Student: Which surface does this nanobody cover on its target, a thioredoxin family protein from Alicyclobacillus?

The target sequence is MLEEVEDSELQERLWKTDGPLVVFFHTPLCGTCKVGRKMLTVALAALPEVPSVACNLNAMPHWAQDWQISSVPCLLVVERLKVVERVYAFESAGHLFRVLQPYCS

The starting binder is QVQLVESGGGLVQAGGSLRLSCAASGFTTRIKNMYWYRQAPGKEREWVAAIDESSSEIRYADSVKGRFTISRDNAKNTVYLQMNSLKPEDTAVYYCNVEVYAGYGTIRPYWGQGTQVTVSA

Structure prediction before any mutation:
Amino acid sequence: MLEEVEDSELQERLWKTDGPLVVFFHTPLCGTCKVGRKMLTVALAALPEVPSVACNLNAMPHWAQDWQISSVPCLLVVERLKVVERVYAFESAGHLFRVLQPYCS
Amino acid sequence: QVQLVESGGGLVQAGGSLRLSCAASGFTTRIKNMYWYRQAPGKEREWVAAIDESSSEIRYADSVKGRFTISRDNAKNTVYLQMNSLKPEDTAVYYCNVEVYAGYGTIRPYWGQGTQVTVSA
Repeated sequence: MLEEVEDSELQERLWKTDGPLVVFFHTPLCGTCKVGRKMLTVALAALPEVPSVACNLNAMPHWAQDWQISSVPCLLVVERLKVVERVYAFESAGHLFRVLQPYCS
Repeated sequence: QVQLVESGGGLVQAGGSLRLSCAASGFTTRIKNMYWYRQAPGKEREWVAAIDESSSEIRYADSVKGRFTISRDNAKNTVYLQMNSLKPEDTAVYYCNVEVYAGYGTIRPYWGQGTQVTVSA
């Protein structure tokens, strides 16, 4: 389940999470983001639990700049404050499952 | 080359009205979604209103519902925010934000420089 978090909570989650954190970026009227969110939810349900959050990119322009996010939807995996996975082409729940599987343990 | 220019900000007394405009130019593809955001000093940027390409999906933040109205003119590539019954807590820099298709099913945001709205008691 993807919890929507604001900038301050994202900063806290990055600090508190020792392993990988899955971050899904979207905007309020992004139709392809809604489809991507459904794919990601299906993929996460089929995987061992991994910390995950959803963020409105346009409320966080400094994160967009710092992590070089050019468009939405965008899925990041962040580990120890470093982007280790970046996905724009979601394709299917199966694709997202394969991308995320190495980060679940 | 692409530009977003906000106008219509200013100083107004509580209970008053302002109309913000944001004209978009230099875009080679149709603008899909248009938004207004605001940021008060010391606070996070917050979403205010959203309107889709056909004006069929329109959404507002709870704090402005019933007082603000977003609209757009696609022939002018312009988005508007009519702000009525203004309160001191509406004081902020208001930012225009638009989204265009960027390929691969993604959308790319662009921002204006912002226009100051100040509401005095």

Tutor: Mostly loops and neighbouring helical residues, around target E6 to S8, T27 to T32, N56 to A64, S70 to P73, and Y88. Numbering is sequential along each chain, with no antibody scheme. All structures and binding outcomes here come from computer prediction rather than measurement.

Student: Binder T106, in CDR3, hydrogen-bonds to target S71 and rests against V72 and Y88. What would you expect from T106->S?

Tutor: Expect weaker binding, likely. Serine only grazes target T32, S71, V72 and P73. Threonine's methyl group probably supplies packing and helps aim the hydroxyl.

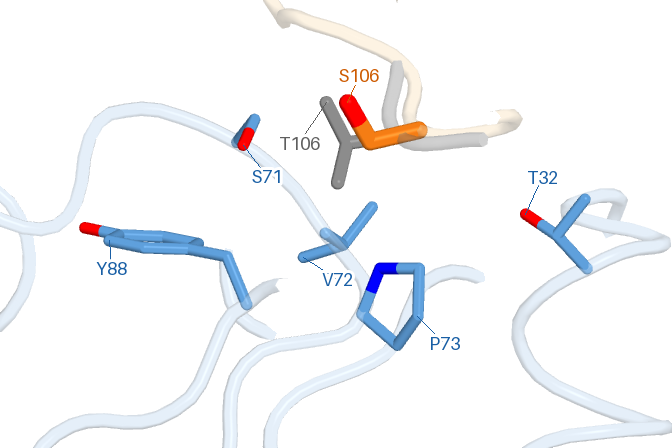
T106->S beside target T32, S71, V72, P73 and Y88, with the old side chain gray, the new one orange and target residues blue. Only one of the repeated predictions is pictured each time, with dashes for its possible hydrogen bonds; the discussion ignores those that don't recur across predictions.

Student: Binder N33, in CDR1, touches target L29 and hydrogen-bonds to its backbone. Will the target be bound less tightly after N33->D?

Tutor: Yes, less tightly, in the prediction. Aspartate still touches L29 but loses the hydrogen bond, plausibly because it cannot donate one. Binder W111 gains contacts with target N58 and P61, while binder E57 loses its salt bridge to target K34.

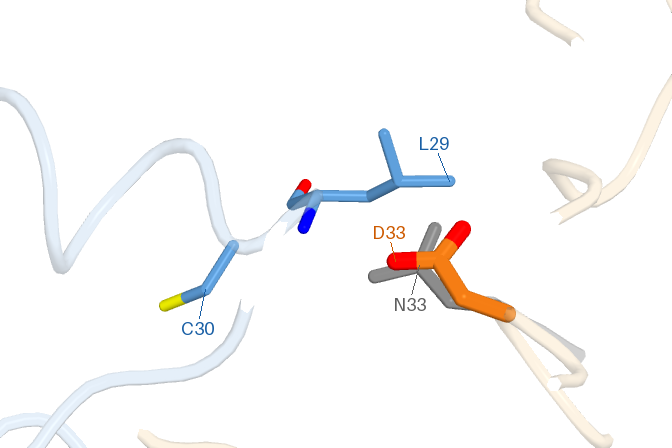
N33->D beside target L29 and C30.

Student: In CDR3, E99 hydrogen-bonds to target T27 and N58, I107 lies against target C30 and V72, and R108 brushes target S70 and S71. What happens to affinity with E99->Y + I107->V + R108->Y?

Tutor: Predicted affinity falls sharply. The binder has no reliable placement, so there are no new contacts to read, and this design alone cannot apportion the blame.

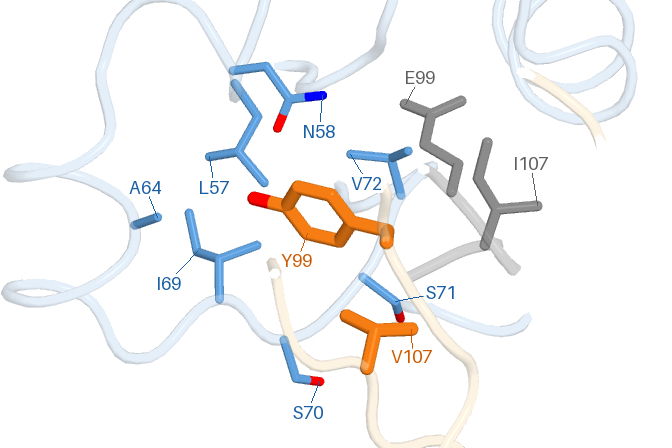
E99->Y + I107->V laid onto the earlier pose, near target L57, N58, S71 and V72.

Student: Binder T29 and K32, in CDR1, make no lasting target contact, while I107 also pairs its backbone with that of target V72. Is binding better after T29->I + K32->L + I107->G, or not?

Tutor: It's predicted to be far worse, with no dependable pose. I suspect I107, the only one of these residues in steady contact, though the mutations arrive together.

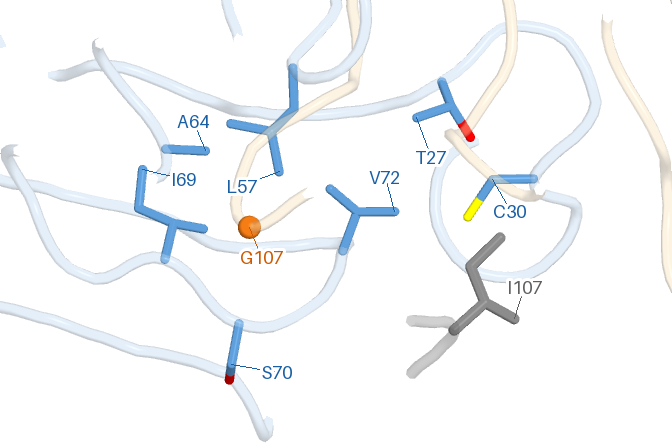
I107->G laid onto the earlier pose, near target T27, C30, S70 and V72.

Student: Binder R108 only skims target S70 and S71. What would you expect from R108->Y alone?

Tutor: Expect much weaker binding, with the binder's position uncertain. Arginine's faint contacts don't explain so large a loss. Perhaps a rigid aromatic ring fits poorly beside this target loop.

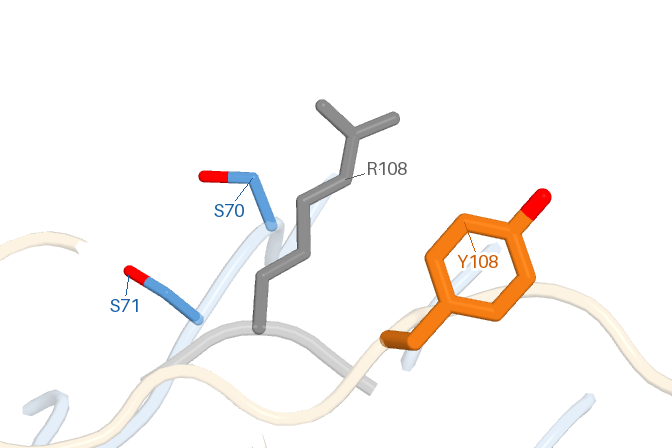
R108->Y laid onto the earlier pose, beside target S70 and S71.

Student: Back to binder I107, against target C30 and V72. Will the target be held less tightly after I107->G alone?

Tutor: Yes, far less tightly, by prediction, and no clear pose emerges. This mutation is damaging even without the CDR1 changes. Glycine removes the hydrophobic side chain and may loosen the backbone that pairs with V72.

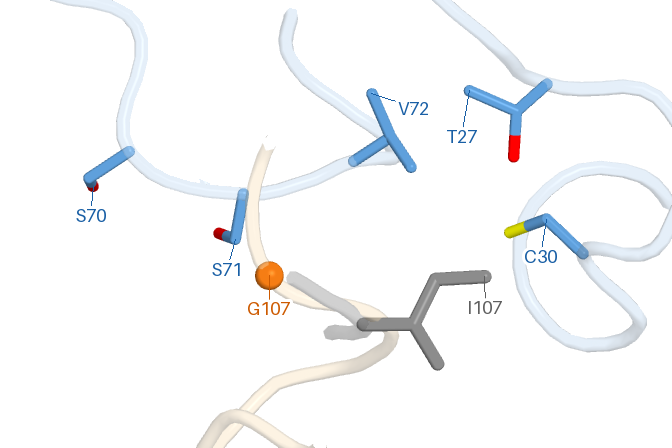
I107->G beside target T27, C30, S70, S71 and V72.

Student: Binder E57 touches target L29 and forms a salt bridge with K34. Binder G105 hydrogen-bonds through its backbone to target T32, and binder P109 grazes target N58, S70 and S71. What happens to affinity with E57->Q + G105->A + P109->R?

Tutor: Computed affinity falls steeply, and the pose is unresolved. Losing a charge or reshaping CDR3 at its glycine or proline could matter, but the effects cannot be separated.

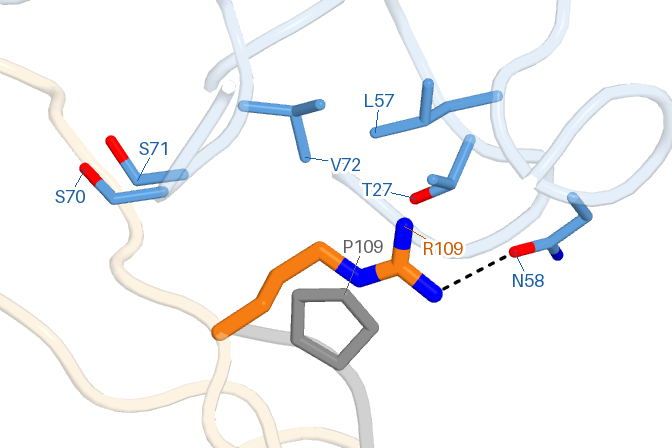
P109->R near target L57, N58, S70 and S71.

Student: Binder E99 links target T27 and N58 through hydrogen bonds. Is binding better after E99->Y alone, or not?

Tutor: No, it's predicted to be worse, without a trustworthy placement. A carboxylate can accept hydrogen bonds from both partners, an arrangement that bulky tyrosine probably cannot reproduce.

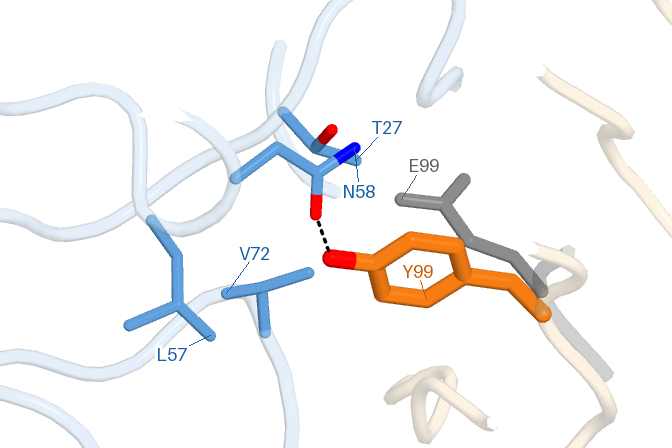
E99->Y beside target T27, L57, N58 and V72.

Student: Binder G103, in CDR3, has no consistent contact with the target. What would you expect from G103->P?

Tutor: Expect much stronger binding, probably. This replaces the starting sequence as the working design. Proline makes no steady contact either, but binder Y104 now meets target A89, binder T106 reaches target P73, and binder E44 settles against target S8. The salt bridge to target K34 disappears. Proline restricts the backbone, so it may hold CDR3 in a shape that suits the target.

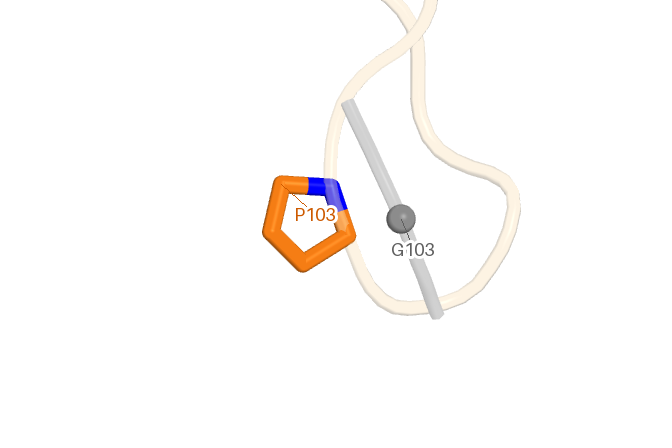
G103->P, with no target residue close enough to draw.

Student: Binder N97, in CDR3, touches and hydrogen-bonds to target N58. Will the target be bound less tightly after N97->H?

Tutor: Yes, much less tightly in the model, which finds no convincing pose. Histidine is also polar, but its larger ring probably misses the geometry that N58 needs.

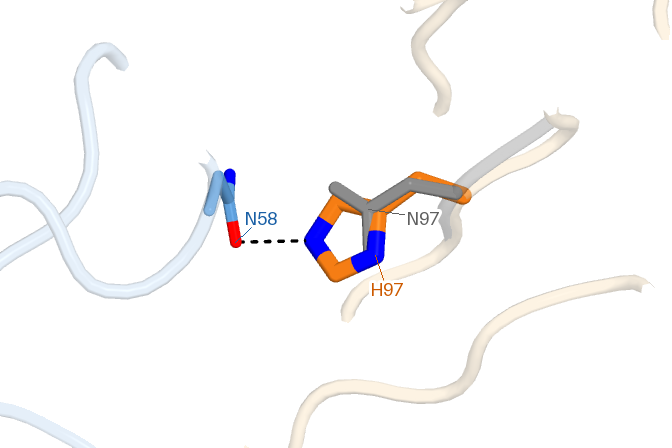
N97->H beside target N58.

Student: Binder E99 still bonds to target T27 and N58. What happens to affinity with E99->R?

Tutor: Predicted affinity drops a long way, and the placement is unreliable. Arginine is longer, positive and a hydrogen-bond donor. Together with the tyrosine result, this suggests that the site favors a smaller acceptor like glutamate.

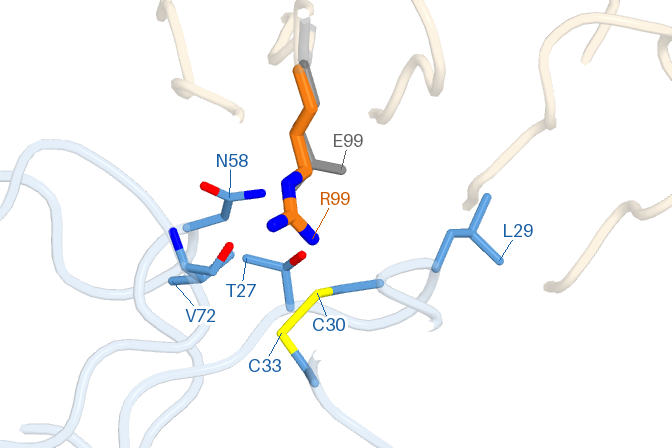
E99->R laid onto the earlier pose, near target T27, C30, N58 and V72.

Student: Binder Y35, in CDR1, lies against target P28 and L29 and hydrogen-bonds to the L29 backbone. Is binding better after Y35->V, or not?

Tutor: It's far worse, as modelled. Valine makes no stable target contact, presumably being too short. Binder Y37 also loses target N56 and A59, and binder E44 loses its packing against target S8, so the tyrosine may help seat the framework.

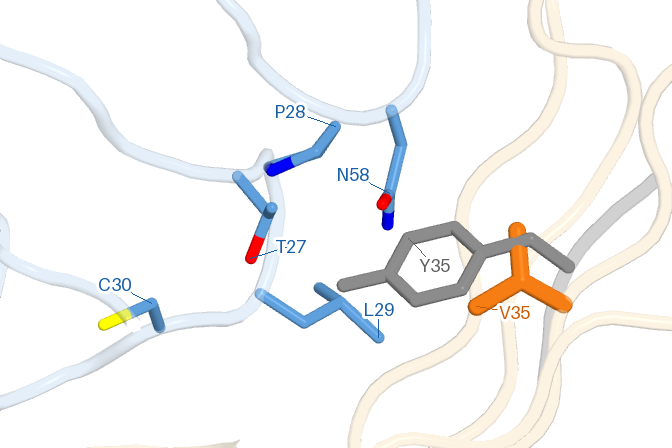
Y35->V near target T27, P28, L29 and N58.

Student: In CDR2, A50 sits against target L29, which binder I51 only brushes. Binder Y104 leans on target Y88 and A89. What would you expect from A50->R + I51->T + Y104->K?

Tutor: Expect far weaker binding, with no settled pose. Arginine might crowd L29, threonine might disturb the binder's core, and lysine gives up aromatic packing. Any of these could contribute.

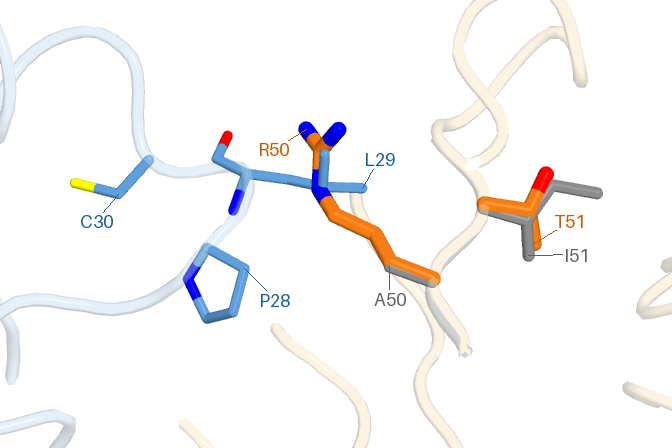
A50->R + I51->T laid onto the earlier pose, near target P28, L29 and C30.

Student: Binder T106 now contacts target V72, P73 and Y88, besides hydrogen-bonding to S71. Will the target be held less tightly after T106->I?

Tutor: Yes, far less tightly, the prediction says. Isoleucine merely rests against S71. Binder Y104 loses target A89 and binder I107 loses its packing against target V72, although the salt bridge to target K34 returns. A larger side chain with no polar group probably displaces the loop.

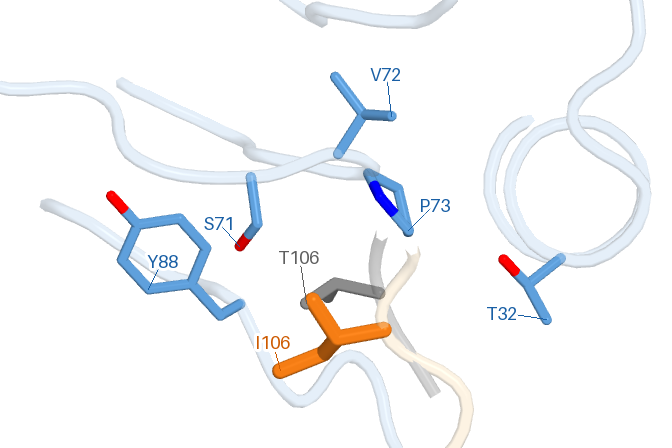
T106->I beside target T32, S71, V72, P73 and Y88.

Student: Binder Y35 holds target P28 and L29, binder T106 bonds to target S71, and binder R108 grazes target S70 and S71. What happens to affinity with Y35->M + T106->N + R108->T?

Tutor: Predicted affinity rises, and all three mutations enter the working design. Binder N106 keeps the S71 bond and the packing against target V72 and P73, and adds hydrogen bonds to the backbones of target P73 and Y88. Binder T108 bonds to the target S70 backbone, and binder W111 gains contacts with target L57 and N58.

Binder M35, however, hardly reaches target N58, and binder N33, E57 and R59 each lose a contact with target L29. The new CDR3 bonds plausibly outweigh those losses, though no single mutation can take the credit.

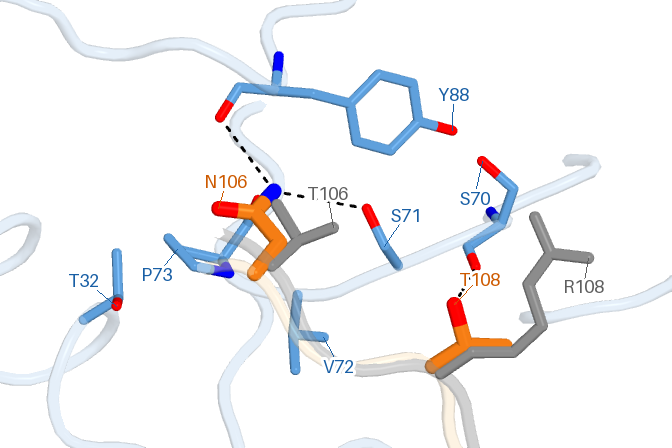
T106->N + R108->T beside target S70, S71, V72, P73 and Y88.

Student: Binder M35 has just that faint contact with target N58. Is binding better after M35->Y, or not?

Tutor: Better, yes, by prediction, so this becomes the working design. Tyrosine again lies against target P28 and L29 and bonds to the L29 backbone. Binder N33 and E57 recover their L29 contacts and binder R59 bonds to the P28 backbone, while binder W111 loses a hydrogen bond to target N58. The previous gain therefore seems to come despite the methionine, which lacks both ring and hydroxyl.

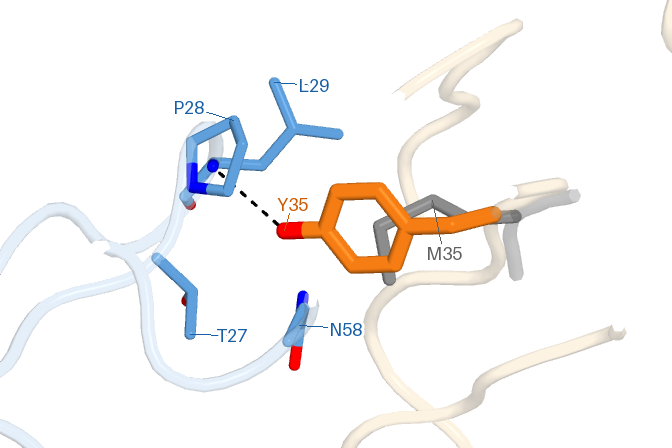
M35->Y beside target T27, P28, L29 and N58.

Student: Which design comes out best overall?

Tutor: This one, carrying G103->P + T106->N + R108->T. Its predicted binding is far better than that of the starting binder, and its interface is modelled with confidence.

Its sequence is QVQLVESGGGLVQAGGSLRLSCAASGFTTRIKNMYWYRQAPGKEREWVAAIDESSSEIRYADSVKGRFTISRDNAKNTVYLQMNSLKPEDTAVYYCNVEVYAPYGNITPYWGQGTQVTVSA

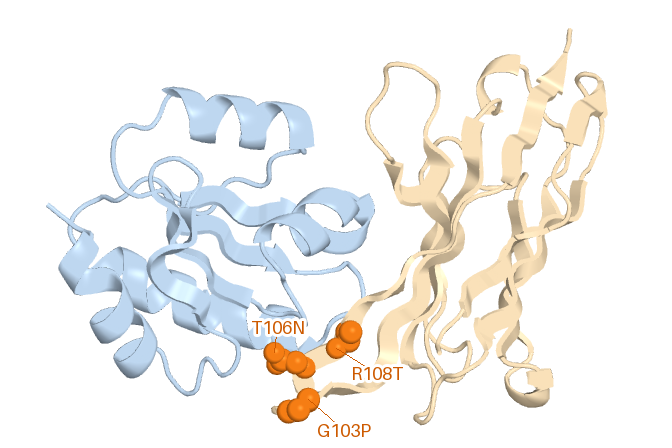
The whole final complex, with the target pale blue, the binder pale orange and the side chains that differ from the start as orange spheres.

Student: What does this target want from a binder?

Tutor: Along target S70 to P73, the predictions favor a hydrophobic binder I107 flanked by compact polar residues that reach the target's backbone, with N106 and T108 supported as a pair. They also favor proline at binder position 103, probably for loop shape.

Around target P28 and L29, they favor the ring and hydroxyl of binder Y35 and the amide of binder N33. At target N58 they favor binder N97 and E99, with the glutamate also bonding to target T27. Framework Y37, E44, R45 and W111 extend the interface, although no mutation probes them.

In the binder, the predictions argue against valine or methionine at 35, aspartate at 33, bulkier residues at 97 or 99, serine or isoleucine at 106, glycine at 107 and tyrosine at 108.